The starting design is a nanobody modelled against a DUF982 domain-containing protein from Phyllobacterium.

Target: MRKYPFRSVTVATKEVGRYRTITSVEEAGEFLAHDWPAEKGRTHLKARIACLDVMEKAIGVSAAREAFIEAAKESDIYIQEER

Starting nanobody: QVQLQESGGGLVQPGGSLRLSCAASGSTSSIVAMGWYRQVPGKERELVATIYKDGDTDFADSARGRFTISRGNAKNTVYLQMNNLKPEDTAVYYCWSVDESNIDKRTWGQGTQVTVSS

Folding the sequences together gives this model.
Amino acid sequence: MRKYPFRSVTVATKEVGRYRTITSVEEAGEFLAHDWPAEKGRTHLKARIACLDVMEKAIGVSAAREAFIEAAKESDIYIQEER
Amino acid sequence: QVQLQESGGGLVQPGGSLRLSCAASGSTSSIVAMGWYRQVPGKERELVATIYKDGDTDFADSARGRFTISRGNAKNTVYLQMNNLKPEDTAVYYCWSVDESNIDKRTWGQGTQVTVSS
Repeated sequence: MRKYPFRSVTVATKEVGRYRTITSVEEAGEFLAHDWPAEKGRTHLKARIACLDVMEKAIGVSAAREAFIEAAKESDIYIQEER
Repeated sequence: QVQLQESGGGLVQPGGSLRLSCAASGSTSSIVAMGWYRQVPGKERELVATIYKDGDTDFADSARGRFTISRGNAKNTVYLQMNNLKPEDTAVYYCWSVDESNIDKRTWGQGTQVTVSS
């Protein structure tokens, strides 16, 4: 089980028509670091740092989820989120 | 390798101000963010403020409006200006940095004590 689960966020991947559903801060951090399919802008960096802050227990899980969603939207890979 | 040195902590009365400094040395050209955490003994760390390479800043709600974060002229020094200090701001303040080559691992300073007490 991945650490710091959250309600899912679905994003596009490097392969057209292939999507990935992210369900935790740990998974989001790995996707940001290793699988990000677009240019790495400021919101990408903010999301990576937010994931680190959760691992340090310095902020809540929802803050990292929100930062991940904002990064996905800036890079035009955001598809949907579970409510 | 980056090393961070904090300074500027001390004892101050409620309503007072302090300016913390964090000097970065070593391989500093690839630093993409710097900032401050604080920790009260026995409690979890708390994010205070972040400054990004492009100059954008973020603050925790507890710091917003009272604290500012800025860079020195040499860009290797970061300042935390803390105004209208409250007893709740008493903590050890740690500078941190994030390097583009290894975002997963922060560099931490040694900490500087801030005490707000009458």

Numbering runs sequentially along each chain, without an antibody scheme. The nanobody sits on a largely helical surface. Its Val32 and Tyr52 cover the target's Leu45, with Tyr52 also reaching Lys46 and Ile49. Its Asp54 and Asp56 pair with the target's Arg42, Asp104 with Arg48, and Arg106 with Asp53, while framework residues meet the target's Asp53 to Ile59 stretch.

All structures and binding outcomes here are computed, not measured. Each mutant is built from and compared with the reference, the best design so far.

## Mutant 1

Problem: True or false: Ala33→Asp would cost the nanobody some predicted binding.

Solution: True, much is lost. The binder's Ala33, in CDR1, grazes the target's Ile49, and the mutant has no reliable pose. A charge probably fits poorly beside this hydrophobic surface.

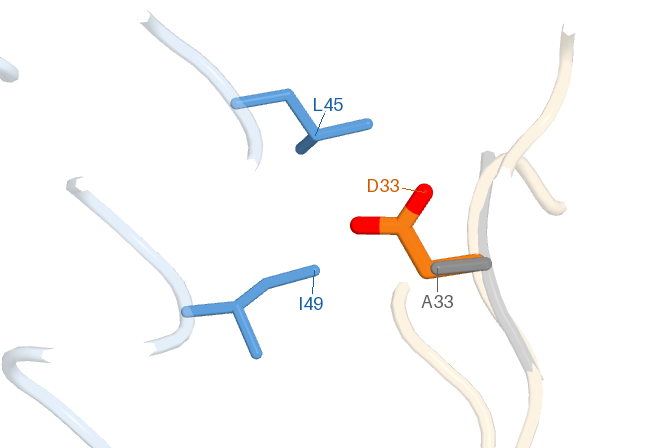
Ala33→Asp overlaid on the earlier pose, with the old side chain gray, the new one orange, and target Leu45 and Ile49 blue. These views use one predicted model apiece and draw its polar contacts as dashes; some don't hold up in repeat predictions, and the text doesn't count them.

## Mutant 2

Problem: Does Val32→Leu + Lys105→Glu make the binder stick better in the model?

Solution: No, predicted binding stays roughly level. Leu32 covers the target's Leu45 as valine does, and CDR3's Glu105 only brushes Leu52. The binder's Ile103 and Asp104 lose contacts with the target's Arg48, perhaps offset by Ile103 reaching Ala33 and His34.

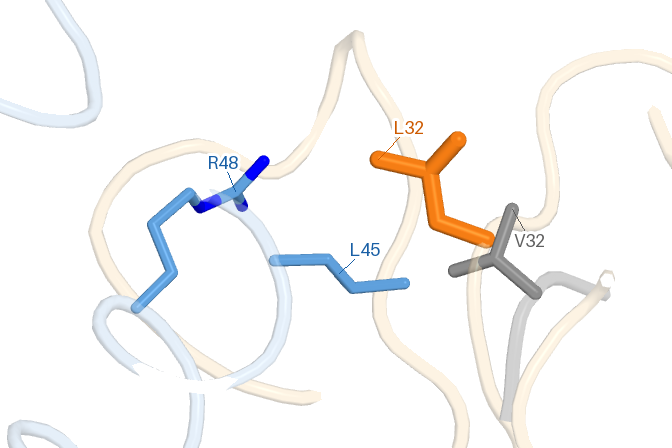
Val32→Leu beside target Leu45 and Arg48.

## Mutant 3

Problem: Does Lys53→Asn + Asp58→Thr + Val98→Leu give a better or worse predicted binder?

Solution: A far better one, which becomes the reference. In CDR3, Val98 has no steady contact, whereas the longer Leu98 reaches the target's Ile49 and Leu52, and the binder's Trp96 now also meets Ile49. In CDR2, Asn53 grazes the target's Leu45 and Thr58 makes no lasting contact. Hydrophobic burial plausibly explains the gain, though no edit is isolated.

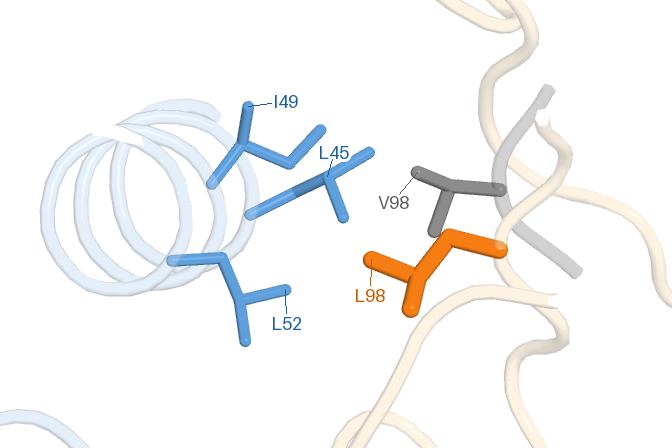
Val98→Leu with target Leu45, Ile49 and Leu52.

## Mutant 4

Problem: Would Asn53→Phe + Asp56→Ser + Arg106→Lys disrupt modelled binding?

Solution: Yes, severely. Ser56 gives up CDR2's salt bridge to the target's Lys46, and Phe53 finds no steady partner. Lys106 still pairs with the target's Asp53 but no longer lies against Leu52. Either loss could matter.

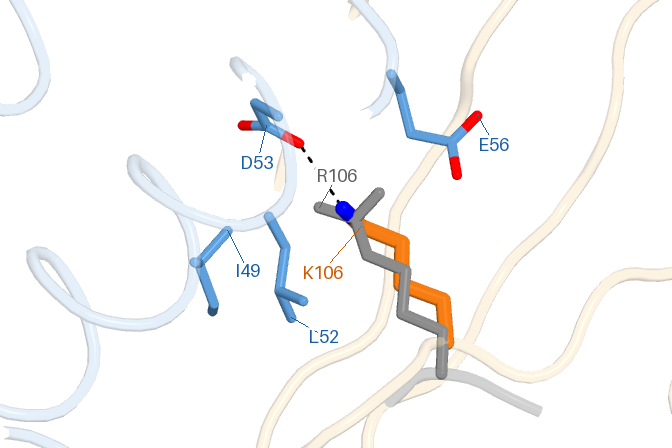
Arg106→Lys near target Leu52 and Asp53.

## Mutant 5

Problem: How does predicted binding shift, if at all, with Asp56→Gly + Ile103→Phe + Arg106→Asp?

Solution: Sharply downward, with no dependable pose. Gly56 cannot pair with the target's Lys46, Phe103 adds bulk by its Ala33 and Arg48, and Asp106 would face the like-charged Asp53. Any of these could contribute.

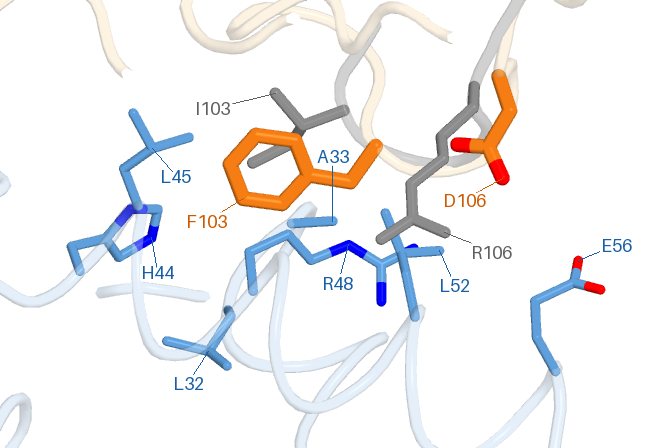
Ile103→Phe + Arg106→Asp overlaid on the earlier pose, near target Ala33, Arg48 and Leu52.

## Mutant 6

Problem: True or false: Tyr52→Trp + Arg106→Lys would weaken predicted binding.

Solution: True, greatly. Trp52 keeps the target's Lys46 and Ile49 but loses Leu45. Lys106 pairs with the target's Asp53 and Glu56 but leaves Leu52, as does the binder's Leu98. New polar contacts apparently cannot replace the hydrophobic packing.

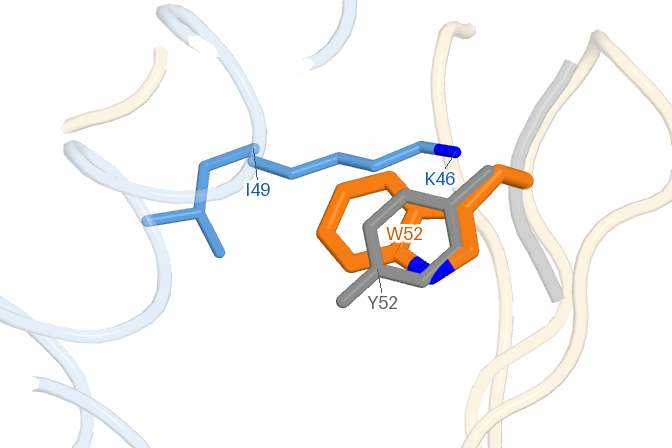
Tyr52→Trp with target Lys46 and Ile49, the old binder overlaid on the new pose.

## Mutant 7

Problem: Does Val32→Leu + Asp54→Ser improve the modelled grip on the target?

Solution: Yes, and this becomes the reference. Leu32 stays on the target's Leu45, Ser54 trades a salt bridge with Arg42 for a light touch, and the binder's Trp108 gains contact with Glu56. That salt bridge seems dispensable, but the contacts do not clearly explain the gain.

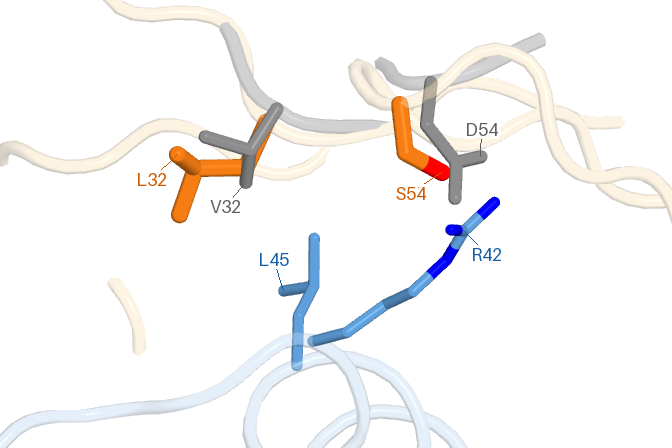
Val32→Leu + Asp54→Ser beside target Arg42 and Leu45.

## Mutant 8

Problem: Is the nanobody predicted to be a better or worse binder with Asp104→Tyr?

Solution: A worse one. Tyr104 keeps the hydrogen bond to the target's His34 and the backbone bond with Arg48, and adds packing on Ala33. It loses the Arg48 salt bridge, suggesting that a small acid suits this spot better than a neutral ring.

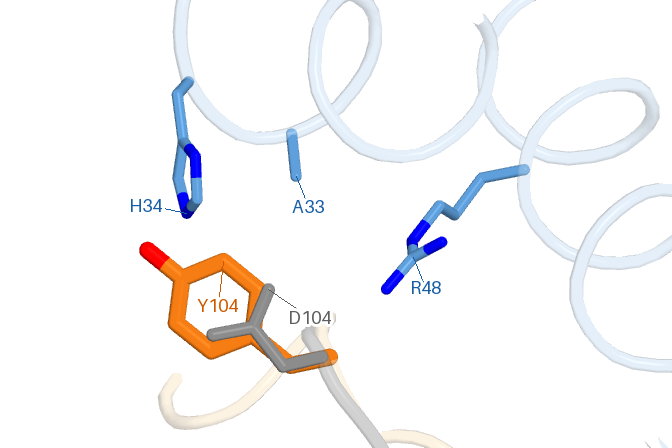
Asp104→Tyr with target Ala33, His34 and Arg48.

## Mutant 9

Problem: Would Leu32→Phe disrupt predicted binding?

Solution: Yes, badly, leaving no trustworthy pose. Valine and leucine both fit against the target's Leu45, so the rigid ring is probably too bulky for this CDR1 site.

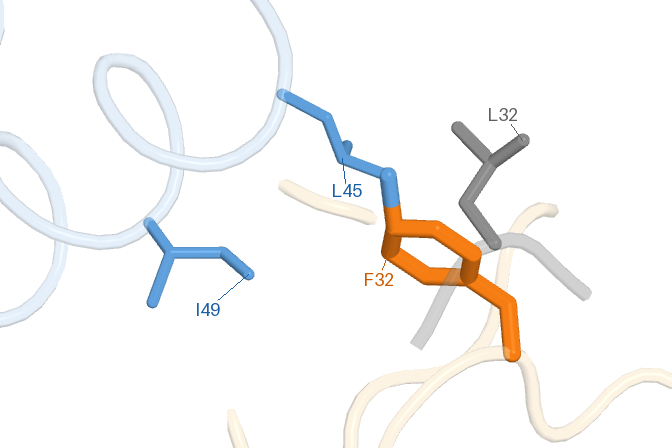
Leu32→Phe near target Leu45 and Ile49.

## Mutant 10

Problem: Which way, if any, does Tyr52→Phe + Ile103→Val move computed binding?

Solution: It hardly moves. Phe52 covers the target's Leu45, Lys46 and Ile49 just as tyrosine does, so the hydroxyl appears unnecessary. The shorter Val103 keeps the target's Ala33 but loses Arg48, with no evident overall cost.

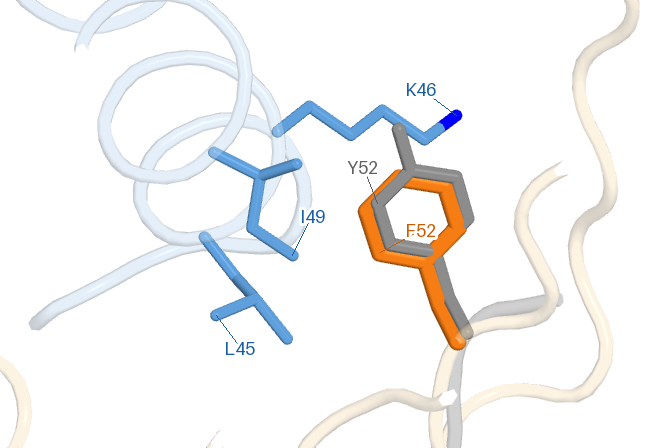
Tyr52→Phe against target Leu45, Lys46 and Ile49.

## Mutant 11

Problem: True or false: Leu32→Tyr + Ile103→Val + Arg106→Lys would cost predicted binding.

Solution: True, heavily, and no credible pose emerges. Val103 is tolerated in Mutant 10, so suspicion falls on another ring by the target's Leu45, and on lysine displacing an arginine that both packs on Leu52 and bonds to its backbone.

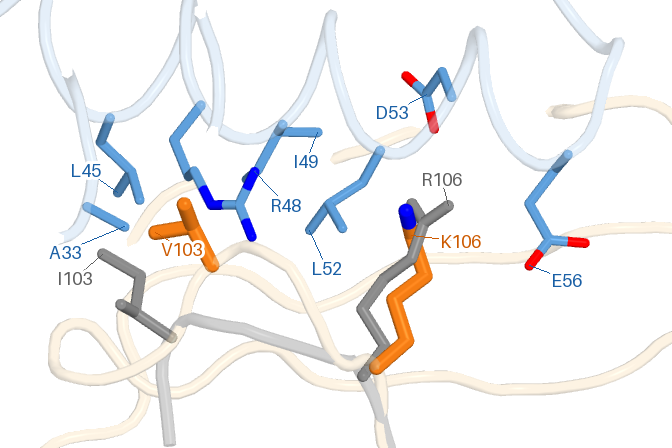
Ile103→Val + Arg106→Lys overlaid on the earlier pose, near target Ala33, Arg48, Leu52 and Asp53.

## Mutant 12

Problem: Is Tyr52→Phe + Ser54→Thr + Arg106→Glu expected to make the binder stick better?

Solution: No, predicted binding is far worse and the pose changes. Glu106 pairs with the target's Arg42 and Lys46 instead of Asp53, while Phe52 and Thr54 move toward Arg48 and Leu52. The charge reversal is the likeliest cause, though it is not isolated.

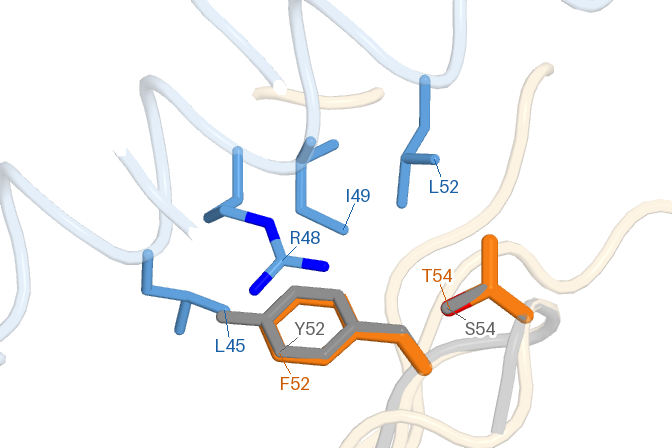
Tyr52→Phe + Ser54→Thr near target Leu45, Arg48, Ile49 and Leu52, the old binder overlaid on the new pose.

## Mutant 13

Problem: Does Asn53→Gln + Ser54→Asn + Asp104→Gln yield a better or worse binder in the model?

Solution: A worse one. Gln53 loses a faint touch on the target's Leu45, and Asn54 skims Arg42 as serine does. Gln104 holds the target's His34 but cannot form the Arg48 salt bridge, again hinting that an acid is preferred here.

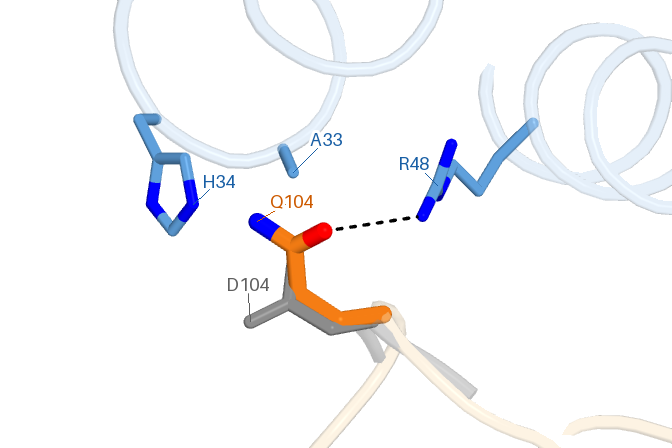
Asp104→Gln with target Ala33, His34 and Arg48.

## Mutant 14

Problem: Would Trp96→Val + Asp104→Tyr + Arg106→Tyr disrupt computed binding?

Solution: Yes, it weakens. The small Val96 falls short of the target's Ile49, and Tyr104 keeps His34 but loses Arg48. Tyr106 packs on the target's Leu52 and Glu56 and hydrogen-bonds to Asp53, perhaps partly standing in for arginine.

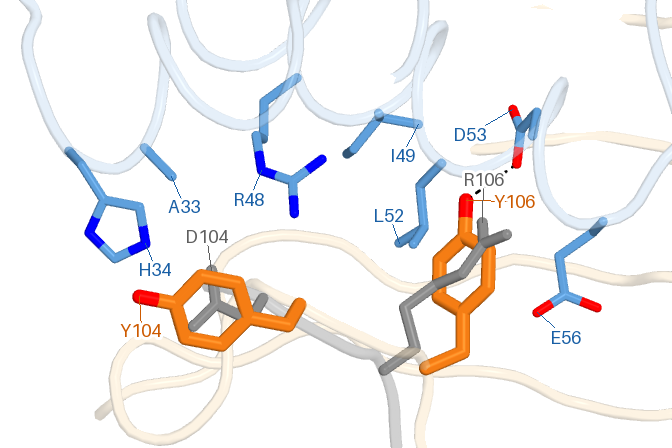
Asp104→Tyr + Arg106→Tyr near target His34, Arg48, Leu52, Asp53 and Glu56.

## Mutant 15

Problem: How does predicted binding respond to Arg106→Met?

Solution: It falls steeply. Met106 still packs on the target's Leu52, but loses the hydrogen bond to its backbone and the Asp53 salt bridge. The binder's Glu44 also loses its pairing with the target's Lys57. This lone edit suggests that position 106 needs arginine's polar head as well as its long stem.

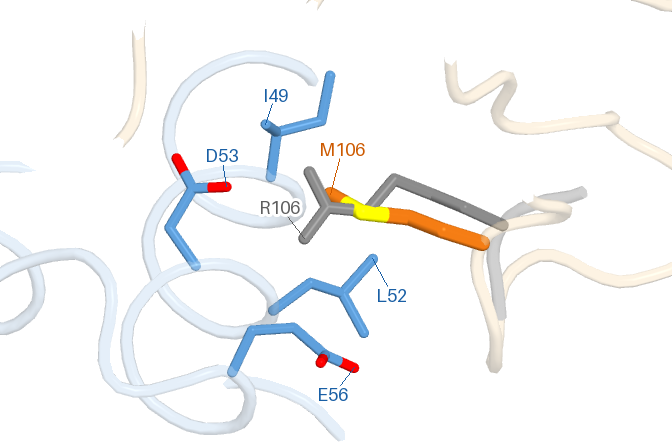
Arg106→Met beside target Leu52 and Asp53.

## Mutant 16

Problem: True or false: Ile103→Leu would cost some modelled binding.

Solution: False; predicted binding improves, making this the reference. Leu103 keeps the packing on the target's Ala33 and the backbone hydrogen bond with Arg48, though it no longer packs on Arg48. Leucine's shape may fit better, but the contacts do not explain the gain.

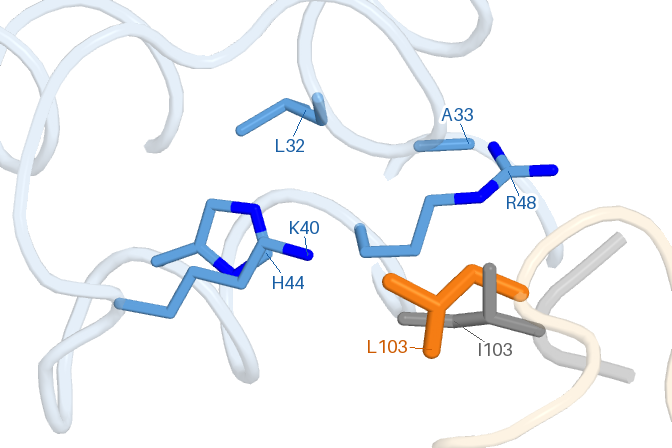
Ile103→Leu near target Ala33, His44 and Arg48.

## Mutant 17

Problem: Does Trp96→Arg + Leu103→Glu + Asp104→Tyr strengthen predicted binding?

Solution: No, it is far weaker. Arg96 swaps packing on the target's Ile49 for a salt bridge with Asp53, and Glu103 has no steady contact. Tyr104 leaves the target's His34 for Leu45, Arg48 and Leu52. Charges probably substitute poorly for these hydrophobic CDR3 side chains.

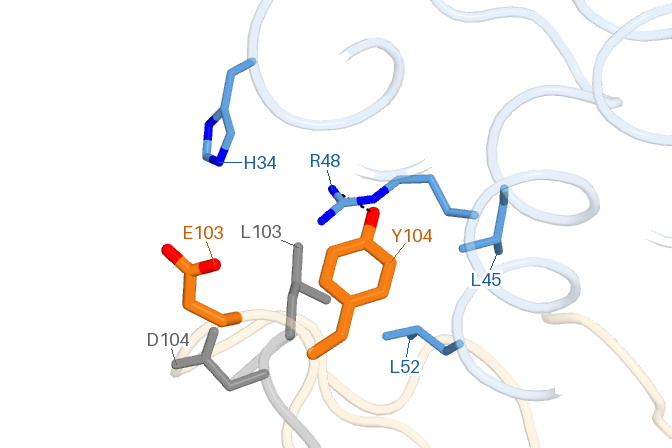
Asp104→Tyr + Leu103→Glu near target His34, Leu45, Arg48 and Leu52, the old binder overlaid on the new pose.

## Mutant 18

Problem: Does Ser54→Asn make a better or worse predicted binder?

Solution: Neither; it stays comparable. Ser54 rests against the target's Arg42, and Asn54 touches it more lightly. Either small polar residue seems acceptable at this CDR2 position.

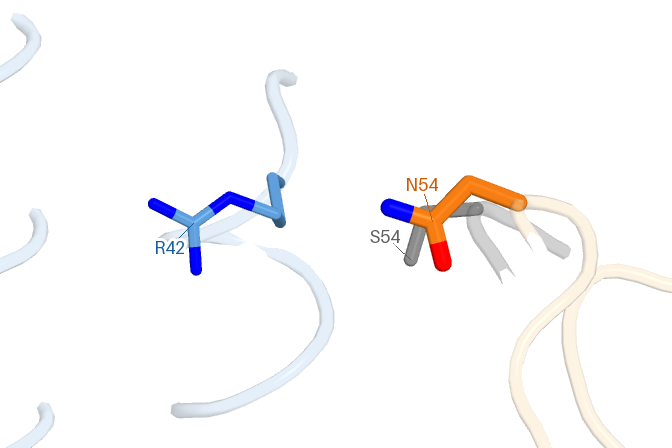
Ser54→Asn beside target Arg42.

## Mutant 19

Problem: Would Asp56→Phe + Trp96→Phe + Arg106→Leu disrupt binding in the model?

Solution: Yes, severely, with no convincing pose. The edits remove the charges that pair with the target's Arg42, Lys46 and Asp53, and shrink the ring on Ile49. Given Mutant 15, losing Arg106 may be enough.

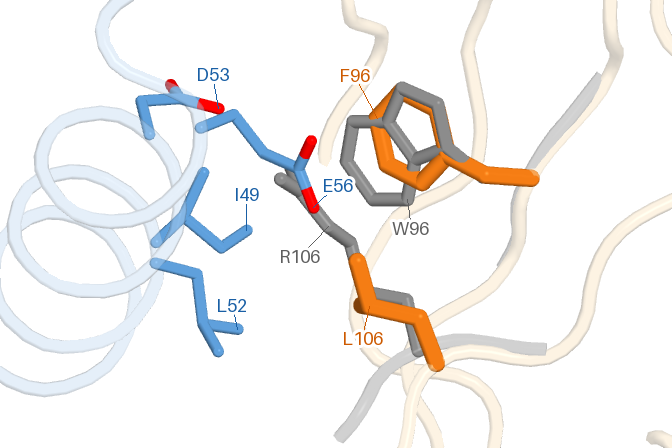
Arg106→Leu + Trp96→Phe overlaid on the earlier pose, near target Ile49, Leu52 and Asp53.

## What the target wants

The best design is Mutant 16, which has a confidently modelled interface and is predicted to bind far better than the start. It carries Val32→Leu + Lys53→Asn + Asp54→Ser + Asp58→Thr + Val98→Leu + Ile103→Leu.

Final nanobody: QVQLQESGGGLVQPGGSLRLSCAASGSTSSILAMGWYRQVPGKERELVATIYNSGDTTFADSARGRFTISRGNAKNTVYLQMNNLKPEDTAVYYCWSLDESNLDKRTWGQGTQVTVSS

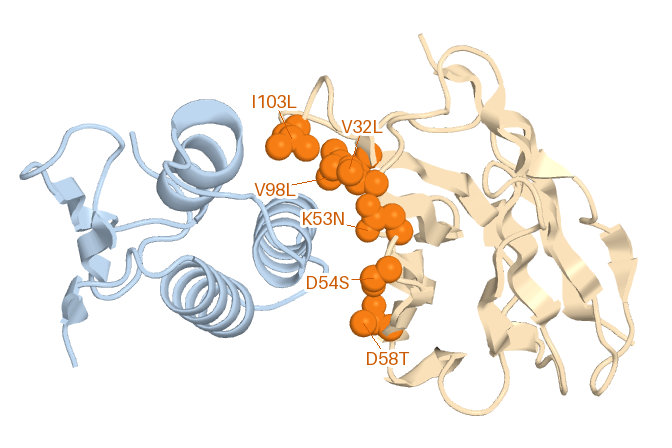
The final complex, with the target pale blue, the binder pale orange and the changed side chains as orange spheres.

The predictions favor hydrophobic cover for the target's Leu45, Ile49 and Leu52, supplied by an aliphatic residue at binder position 32, tyrosine or phenylalanine at 52, Trp96 and Leu98. The binder's Leu103 suits the neighboring site on the target's Ala33.

Around this core, they favor binder Arg106 against the target's Leu52 and Asp53, Asp56 facing Arg42 and Lys46, and a small polar residue at 54. The binder's Asp104, bonded to the target's His34, outperforms its replacements, although in the final model it lacks the Arg48 salt bridge and lies near the like-charged Glu30. Framework Tyr37 and Glu44 hold the target's Asp53 and Lys57.

The predictions argue against a ring at binder position 32, an acid at 33, and replacing Asp104 or Arg106. Removing Asp56, enlarging 52 to tryptophan, and putting charges at 96 or 103 also look unfavorable, though these appear only alongside other edits.